# Mutating a nanobody against a WYL domain-containing protein

The target is a WYL domain-containing protein from the Terrabacteria group.

Target sequence: MSDPKVELARQVFKALWEAGPQGLDRDALAHALGVGDREMREAVELCAKLSARPSVAGAKPEVVGFDPMTRRYHIANSPEQADRIMAYALSYIRSSLERVLAYREARTLRWGDSEMPQTIQQALFEAENSMRRWR

Starting nanobody, numbered sequentially along the chain: QVQLQESGGGVVGPGGSLRLACAFSGRTSSIYATAWFRQTPGEERDFVAAIKWSDGDTSYGDFVEGRFTITRDNAKNTVNLQMNFLKPEDTADYYCAAVLWPDNDGEYDYWGQGTQVTVSS

Predicted structure:
């Protein structure tokens, strides 16, 4: 049996491909897939990963994702659109890292750094270095 | 459902040319790309050429070395392979295939029956 998550990712690609350059907004894509918003977003994420590294001979990498300028999901039609899709994804990562660093600060203010696991401390150091490159 | 039918195969001398056609019927709106493959007995299929339907972007197997050209004819609903400067090594069954998604677990979705190309010295 084929993996249902992979099949849903295939359906994302099909829907966006048939829609053409204008793409589909959130509700239209979820409707086309017959699923709710959370499941649709998970399917888009898998579709994006798999389409970026094509497995069939002769296929080209495709950038699939949300373009904040159009407020729609697309298979990117230009490097500029691909850059907007990528920048949006990076902004989500940045927001998550900012939240984690706020947690660290609150933990330190309330309880100090004592007994903080070394693996967490190292991960926080790496997160801060990543944030500096993005500013 | 998509159906594919190859035509244009035959026998030709070395240095000659042939033009293969892949005709599509059924629901073709979802086709992402069409490719040609070839196979000789006892060997795995070799990738020959592919064309992306939205913009005509092409790719070719290394052995093609500029001798073949893949094109799409929207009016006739065909994908064609112009093969020039044919060599005996090009002798094979040629298959067209269509895929709806670039990742599809390495496999094309729909296949034709094949057409034989023979280059005899």
């Amino acid at each position: 049996m084929s993996d249902p998550k992979v099949e849903l990712a295939r359906q994302v690609f099909k829907a966006l491909w048939e829609a053409g350059p204008q793409g589909l907004d959130r509700d239209a894509l979820a409707h086309a897939l017959g699923v709710g918003d959370r499941e649709m977003r998970e399917a888009v994420e898998l579709c994006a990963k798999l389409s970026a590294r094509p497995s069939v001979a002769g296929a080209k990498p495709e950038v699939v994702g949300f373009d904040p300028m159009t407020r729609r999901y697309h298979i990117a039609n230009s490097p500029e659109q691909a850059d907007r899709i990528m920048a949006y994804a990076l902004s989500y990562i940045r927001s998550s890292l900012e939240r984690v660093l706020a947690y660290r600060e609150a933990r330190t203010l309330r309880w100090g750094d004592s007994e903080m696991p070394q693996t967490i401390q190292q991960a926080l150091f790496e997160a801060e270095n990543s944030m500096r490159r993005w500013r | 459902q998509v159906q594919l039918q190859e035509s244009g195969g035959g026998v030709v001398g070395p240095g000659g040319s042939l033009r293969l056609a892949c005709a599509f019927s059924g629901r073709t709106s979802s086709i992402y790309a069409t490719a040609w493959f070839r196979q000789t007995p006892g060997e795995e299929r070799d990738f020959v050429a592919a064309i992306k339907w939205s913009d005509g972007d092409t790719s070719y197997g290394d052995f093609v070395e500029g001798r073949f050209t893949i094109t799409r004819d929207n009016a006739k609903n065909t994908v064609n392979l112009q093969m020039n400067f044919l060599k005996p090594e090009d002798t094979a069954d040629y298959y067209c295939a269509a895929v709806l998604w670039p990742d599809n677990d390495g496999e094309y979705d729909y296949w034709g029956q094949g057409t034989q190309v023979t280059v005899s010295s």

Every structure here is predicted, and every binding outcome is computed from those models rather than measured.

## Variant 1

Problem: What happens on mutating the binder's serine 59 to valine, proline 102 to tyrosine and glycine 106 to lysine?

Solution: The variant ranks far worse, so the starting design remains the parent sequence. In the parent, Ser59 hydrogen-bonds to the backbone of target Gly58, Pro102 rests against target Phe13 and Ser51, and the backbones of Pro102 and Gly106 bond to target Ser55. Larger side chains may crowd this region, but the variant cannot be placed reliably.

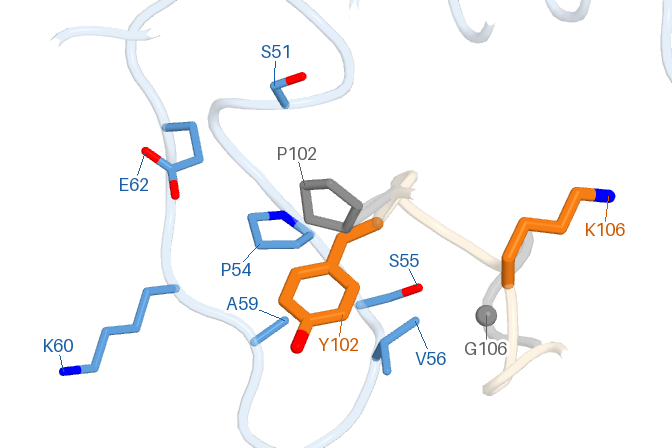
Proline 102 to tyrosine and glycine 106 to lysine near target Ser51, Ser55 and Val56, with old side chains gray, new ones orange and target residues blue. In every panel, a dashed line is a polar contact in that particular model; the discussion ignores those that don't recur across predictions.

## Variant 2

Problem: How does the binder fare with tyrosine 108 to phenylalanine, in CDR3?

Solution: Computed binding goes down, and Tyr108 stays. Either ring lies against target Val56, but phenylalanine lacks the hydroxyl that hydrogen-bonds to the backbone of target Ala57. Binder Asp103 also loses its backbone bond to target Ser55. The hydroxyl probably helps hold CDR3 against this target loop.

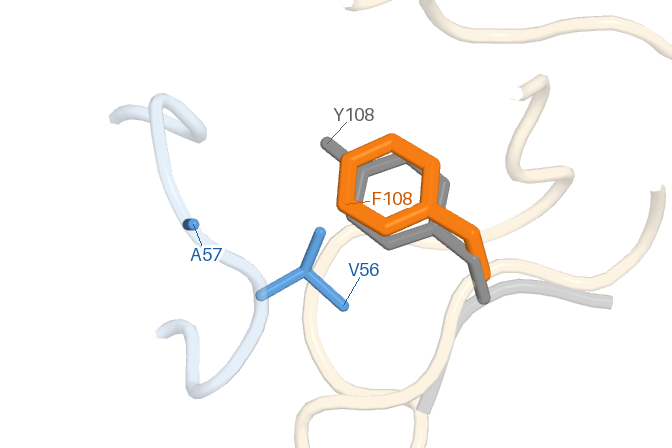
Tyrosine 108 to phenylalanine beside target Val56 and Ala57.

## Variant 3

Problem: What follows from mutating serine 30 to lysine, tyrosine 32 to methionine and tyrosine 108 to leucine?

Solution: This is a much poorer predicted binder and is dropped. The parent's Ser30 touches target Lys14 and hydrogen-bonds to target Glu18, while its Tyr32 meets target Phe13 and Trp17 and bonds to target Glu62. The variant has no dependable pose, but repulsion between lysines and the loss of both tyrosines are plausible costs.

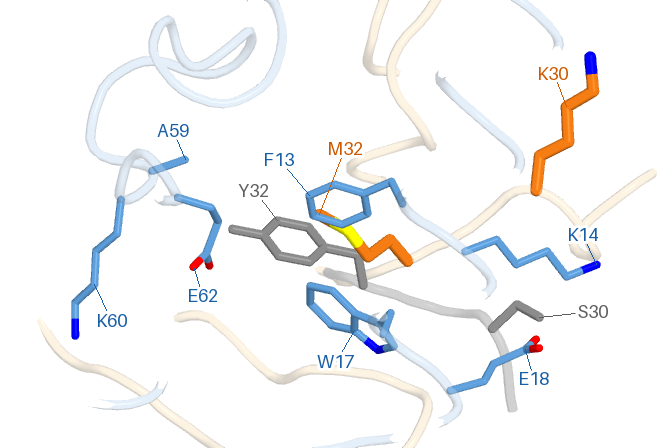
Tyrosine 32 to methionine and serine 30 to lysine near target Phe13, Lys14, Trp17 and Glu62.

## Variant 4

Problem: How does the combination of serine 30 to alanine, tyrosine 32 to glutamine and serine 54 to lysine rank?

Solution: It ranks far worse, leaving the parent sequence unchanged. The mutations remove the hydroxyl facing target Glu18 and the ring against target Phe13 and Trp17, and put a long, charged side chain where a serine touches that tryptophan. The new contacts are uncertain, and no single mutation can be blamed.

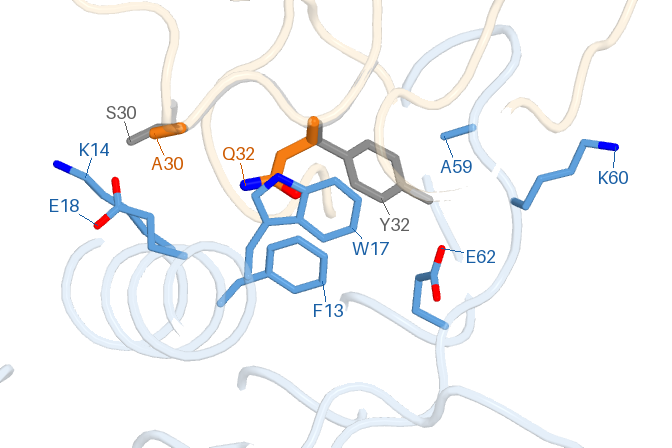
Tyrosine 32 to glutamine and serine 30 to alanine, overlaid on the parent's pose near target Phe13, Trp17 and Glu18.

## Variant 5

Problem: What does proline 102 to asparagine do in CDR3?

Solution: Computed binding goes up, and this becomes the parent sequence. Asn102 gives up proline's contact with target Phe13 but keeps the backbone pairing with target Ser55 and Val56. It also hydrogen-bonds to the backbone of target Ser51 and Lys60 and touches target Pro54. An amide able to satisfy exposed backbone groups may explain the gain.

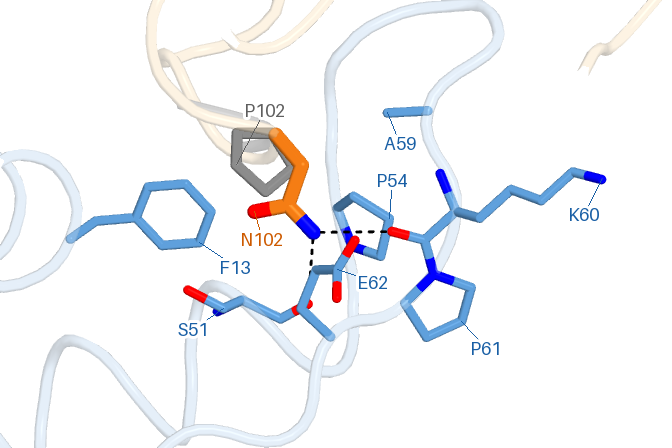
Proline 102 to asparagine among target Phe13, Ser51, Pro54 and Lys60.

## Variant 6

Problem: What is the effect of aspartate 57 to valine, in CDR2?

Solution: The variant ranks far worse and is discarded. Binder Asp57 forms a salt bridge with target Lys60, which uncharged valine cannot replace. That loss is a likely cause, although no trustworthy complex emerges to confirm it.

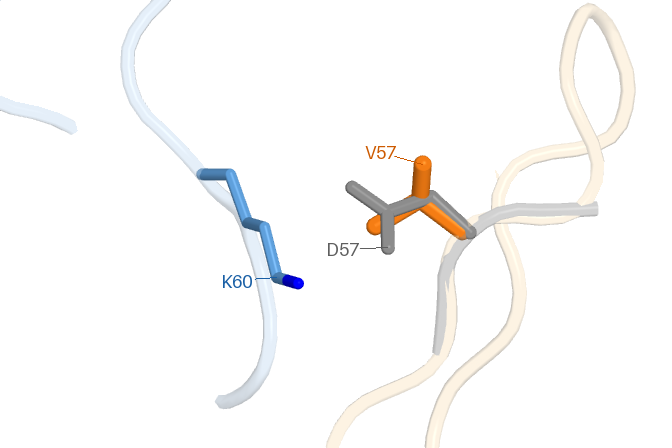
Aspartate 57 to valine, overlaid on the parent's pose beside target Lys60.

## Variant 7

Problem: How does aspartate 57 to histidine compare with the parent sequence?

Solution: Computed binding drops steeply, so Asp57 stays. Histidine can hydrogen-bond but offers target Lys60 no negative charge, and the binder's placement is again uncertain. Together with the valine result, this suggests that the charge matters here.

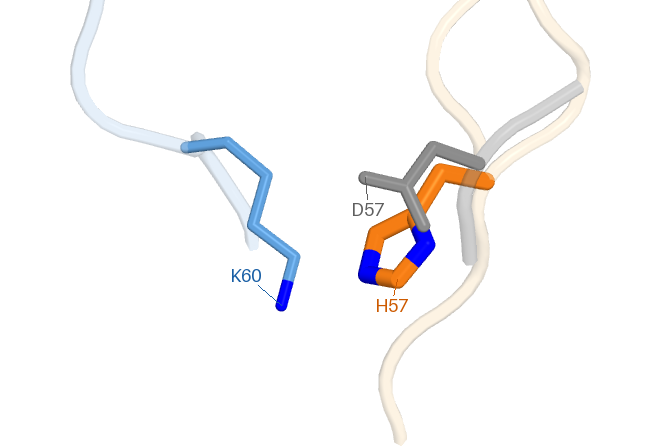
Aspartate 57 to histidine beside target Lys60.

## Variant 8

Problem: What comes of mutating aspartate 57 to leucine, aspartate 103 to arginine and aspartate 105 to tyrosine?

Solution: The result is a far poorer predicted binder and is set aside. In the parent, Asp57 pairs with target Lys60, Asp103 touches target Leu50 and Pro54, and both Asp103 and the Asp105 backbone bond to target Ser55. No reliable pose is found. Losing Asp57 could be enough, so little is learned about the other mutations.

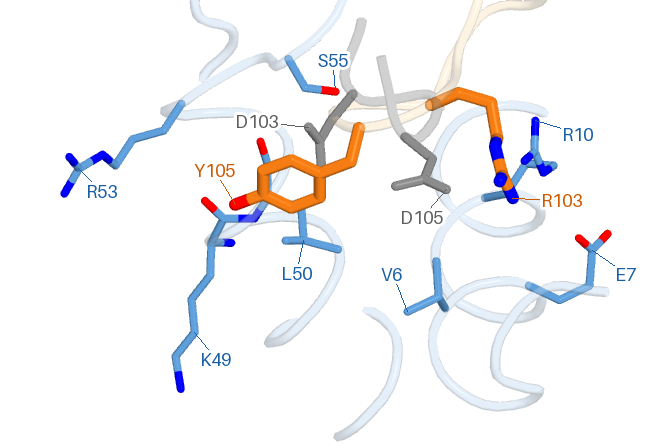
Aspartate 103 to arginine and aspartate 105 to tyrosine, overlaid on the parent's pose near target Leu50, Arg53 and Ser55.

## Variant 9

Problem: Where does glutamate 107 to serine, in CDR3, leave the design?

Solution: It ranks about the same, and the parent keeps Glu107. Both side chains only graze target Val56, so there is probably little to gain or lose by the exchange.

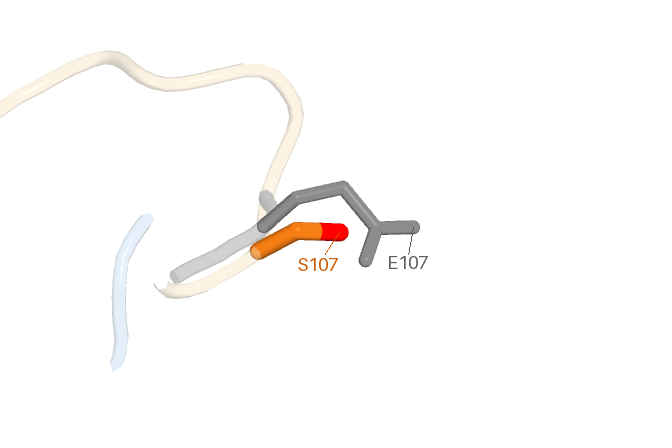
Glutamate 107 to serine, with no target residue near enough to draw.

## Variant 10

Problem: How does the binder respond to aspartate 103 to asparagine?

Solution: It ranks better, and Asn103 joins the parent sequence. Both residues touch target Leu50 and hydrogen-bond to target Ser55, but asparagine trades a bond to that serine's backbone for bonds to the backbone of target Leu50 and Arg53. Unlike a carboxylate, its amide can donate hydrogen bonds, which probably suits the carbonyls where the target helix ends.

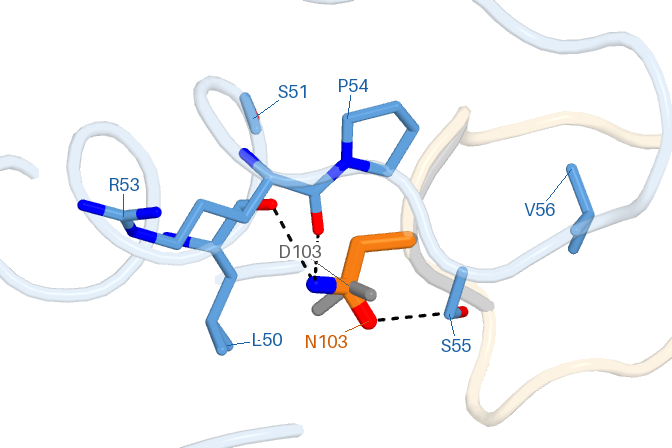
Aspartate 103 to asparagine near target Leu50, Arg53 and Ser55.

## Variant 11

Problem: What results from lysine 52 to serine, tryptophan 101 to phenylalanine and asparagine 102 to proline?

Solution: This is a better predicted binder, and all three mutations enter the parent sequence. Ser52 touches target Lys60, giving up lysine's contact with target Trp17 and salt bridge to target Glu62. Phe101 still lies against target Arg10, Phe13 and Leu50, without tryptophan's reach to target Val6 and Ala9 or its bond to target Ser51. Pro102 regains target Phe13 but loses asparagine's side-chain bonds.

Elsewhere, binder Tyr32 gains a bond to the backbone of target Lys60, and binder Ser29 takes over from Ser30 at target Glu18. The interface may settle into a better fit, but no mutation can be credited alone.

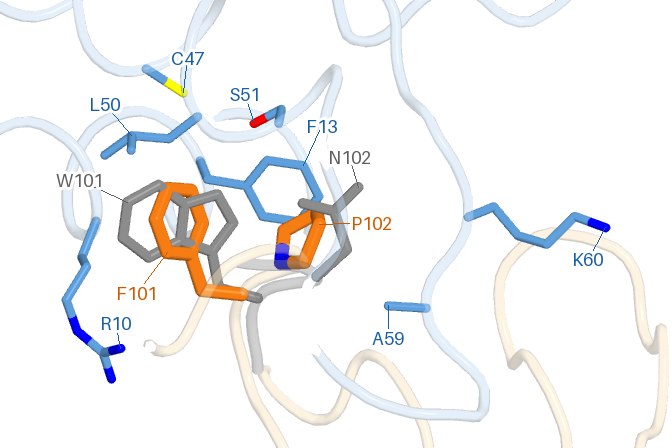
Asparagine 102 to proline and tryptophan 101 to phenylalanine near target Arg10, Phe13, Leu50 and Ser51.

## Variant 12

Problem: How do tyrosine 32 to phenylalanine, aspartate 55 to glycine and phenylalanine 101 to tryptophan fare together?

Solution: Computed binding falls sharply, and none is kept. Phe32 still meets target Phe13 and Trp17 but loses tyrosine's hydrogen bonds to target Lys60 and Glu62. Gly55 loses aspartate's salt bridge to target Lys60. Trp101 recovers its broader contacts, so the polar losses may outweigh the added packing.

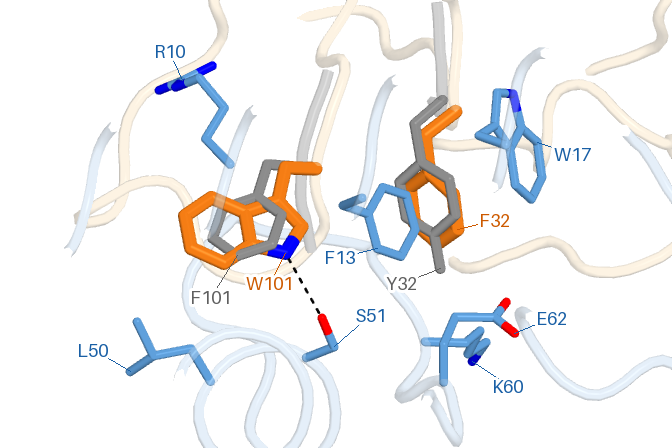
Phenylalanine 101 to tryptophan and tyrosine 32 to phenylalanine near target Phe13, Trp17, Lys60 and Glu62.

## Variant 13

Problem: What happens with serine 30 to tyrosine, phenylalanine 101 to leucine and asparagine 104 to glutamate?

Solution: The variant ranks far worse, and the parent stands. There, Ser30 touches target Lys14, Phe101 sits against target Phe13 and Leu50, and Asn104 hydrogen-bonds to target Arg10. Crowding at position 30 or losing the ring at 101 could hurt, but the model is too uncertain to tell.

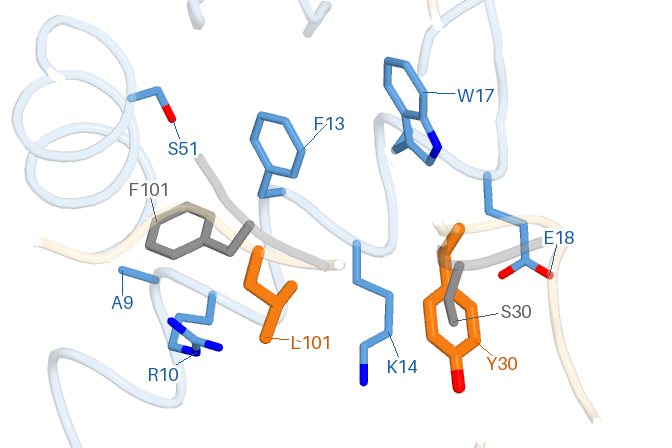
Phenylalanine 101 to leucine and serine 30 to tyrosine near target Arg10, Phe13 and Lys14.

## Variant 14

Problem: What does serine 52 to arginine do in CDR2?

Solution: It gives a poorer predicted binder, so Ser52 stays. Arginine exchanges serine's contact with target Lys60 for packing against target Trp17 and a salt bridge to target Glu62. However, binder Ala33, Ala50 and Trp53 lose touch with target Gly58, Ala57 and Trp17, respectively. The long side chain may cost its neighbours more than it gains.

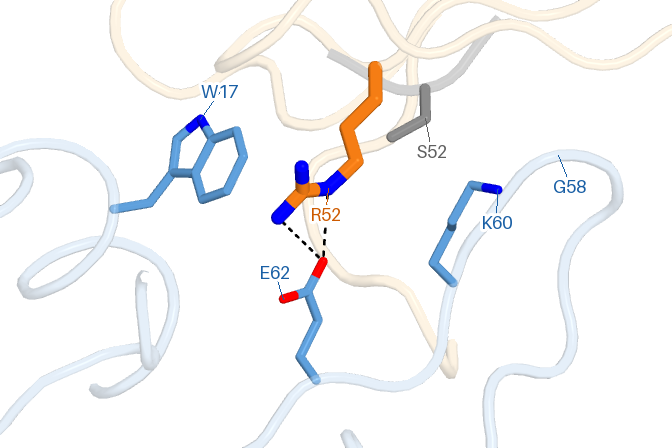
Serine 52 to arginine among target Trp17, Gly58, Lys60 and Glu62.

## Variant 15

Problem: How does the design rank with aspartate 55 to tryptophan, asparagine 104 to glutamine and aspartate 105 to histidine?

Solution: It ranks far worse and is not carried forward. Trp55 touches target Asn77 instead of pairing with target Lys60. Gln104 meets target Val56 but loses the bond to target Arg10, and His105 only brushes target Ser55, where aspartate makes a backbone bond. Any of these polar losses could contribute.

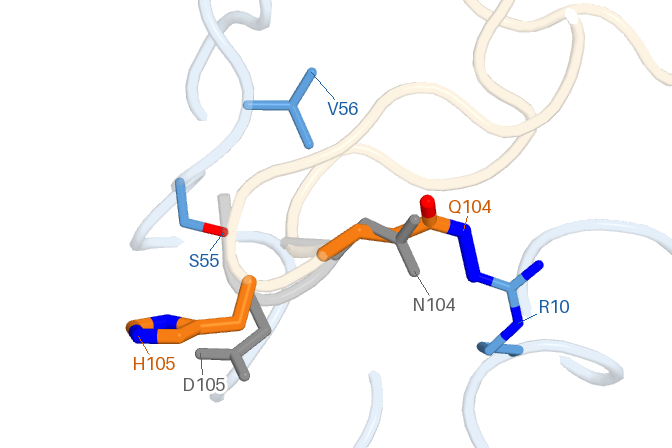
Asparagine 104 to glutamine and aspartate 105 to histidine near target Arg10, Ser55 and Val56.

## Variant 16

Problem: What is the effect of aspartate 55 to glutamine, in CDR2?

Solution: Computed binding goes down, and Asp55 is retained. Neutral glutamine hardly reaches target Lys60, so the salt bridge disappears. Binder Ser52 also loses contact with that lysine, and binder Ser54 loses its bond to target Glu62. The charge pair probably helps position the surrounding loop.

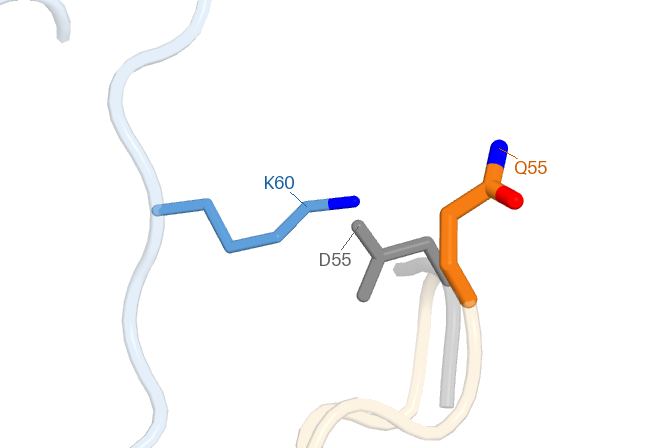
Aspartate 55 to glutamine beside target Lys60.

## What the predictions favor

The best design is variant 11, which ranks far better than the start. Its net mutations are lysine 52 to serine, tryptophan 101 to phenylalanine and aspartate 103 to asparagine.

Final sequence: QVQLQESGGGVVGPGGSLRLACAFSGRTSSIYATAWFRQTPGEERDFVAAISWSDGDTSYGDFVEGRFTITRDNAKNTVNLQMNFLKPEDTADYYCAAVLFPNNDGEYDYWGQGTQVTVSS

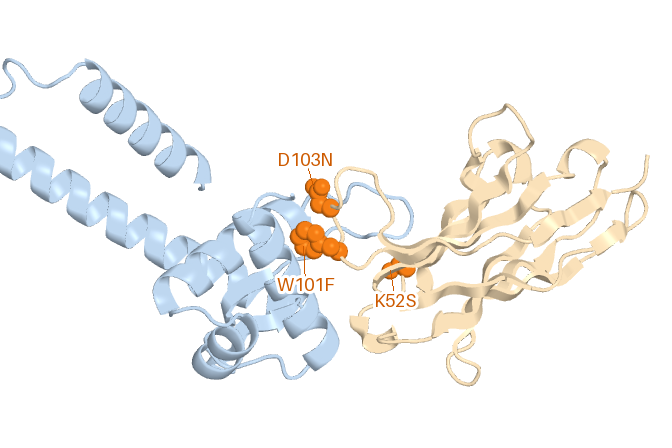
The final complex, with the target pale blue, the binder pale orange and side chains that differ from the start as orange spheres.

The predictions favor aromatic rings against the target's helices: binder Tyr32 on target Phe13 and Trp17, and binder Phe101 on target Arg10, Phe13 and Leu50. Evidence for both comes only from combined mutations.

Single mutations give firmer guidance along the target loop. They favor binder aspartates at 55 and 57 for target Lys60, an amide at 103 for the backbone of target Leu50 and Arg53, and the Tyr108 hydroxyl for the backbone of target Ala57. At binder position 102, asparagine ranks better than proline in the starting context, yet the best design has proline; both pair backbones with target Ser55.

The predictions argue against removing the acids facing target Lys60, dropping the Tyr108 hydroxyl, or replacing the small Ser52 with arginine, even for a new salt bridge.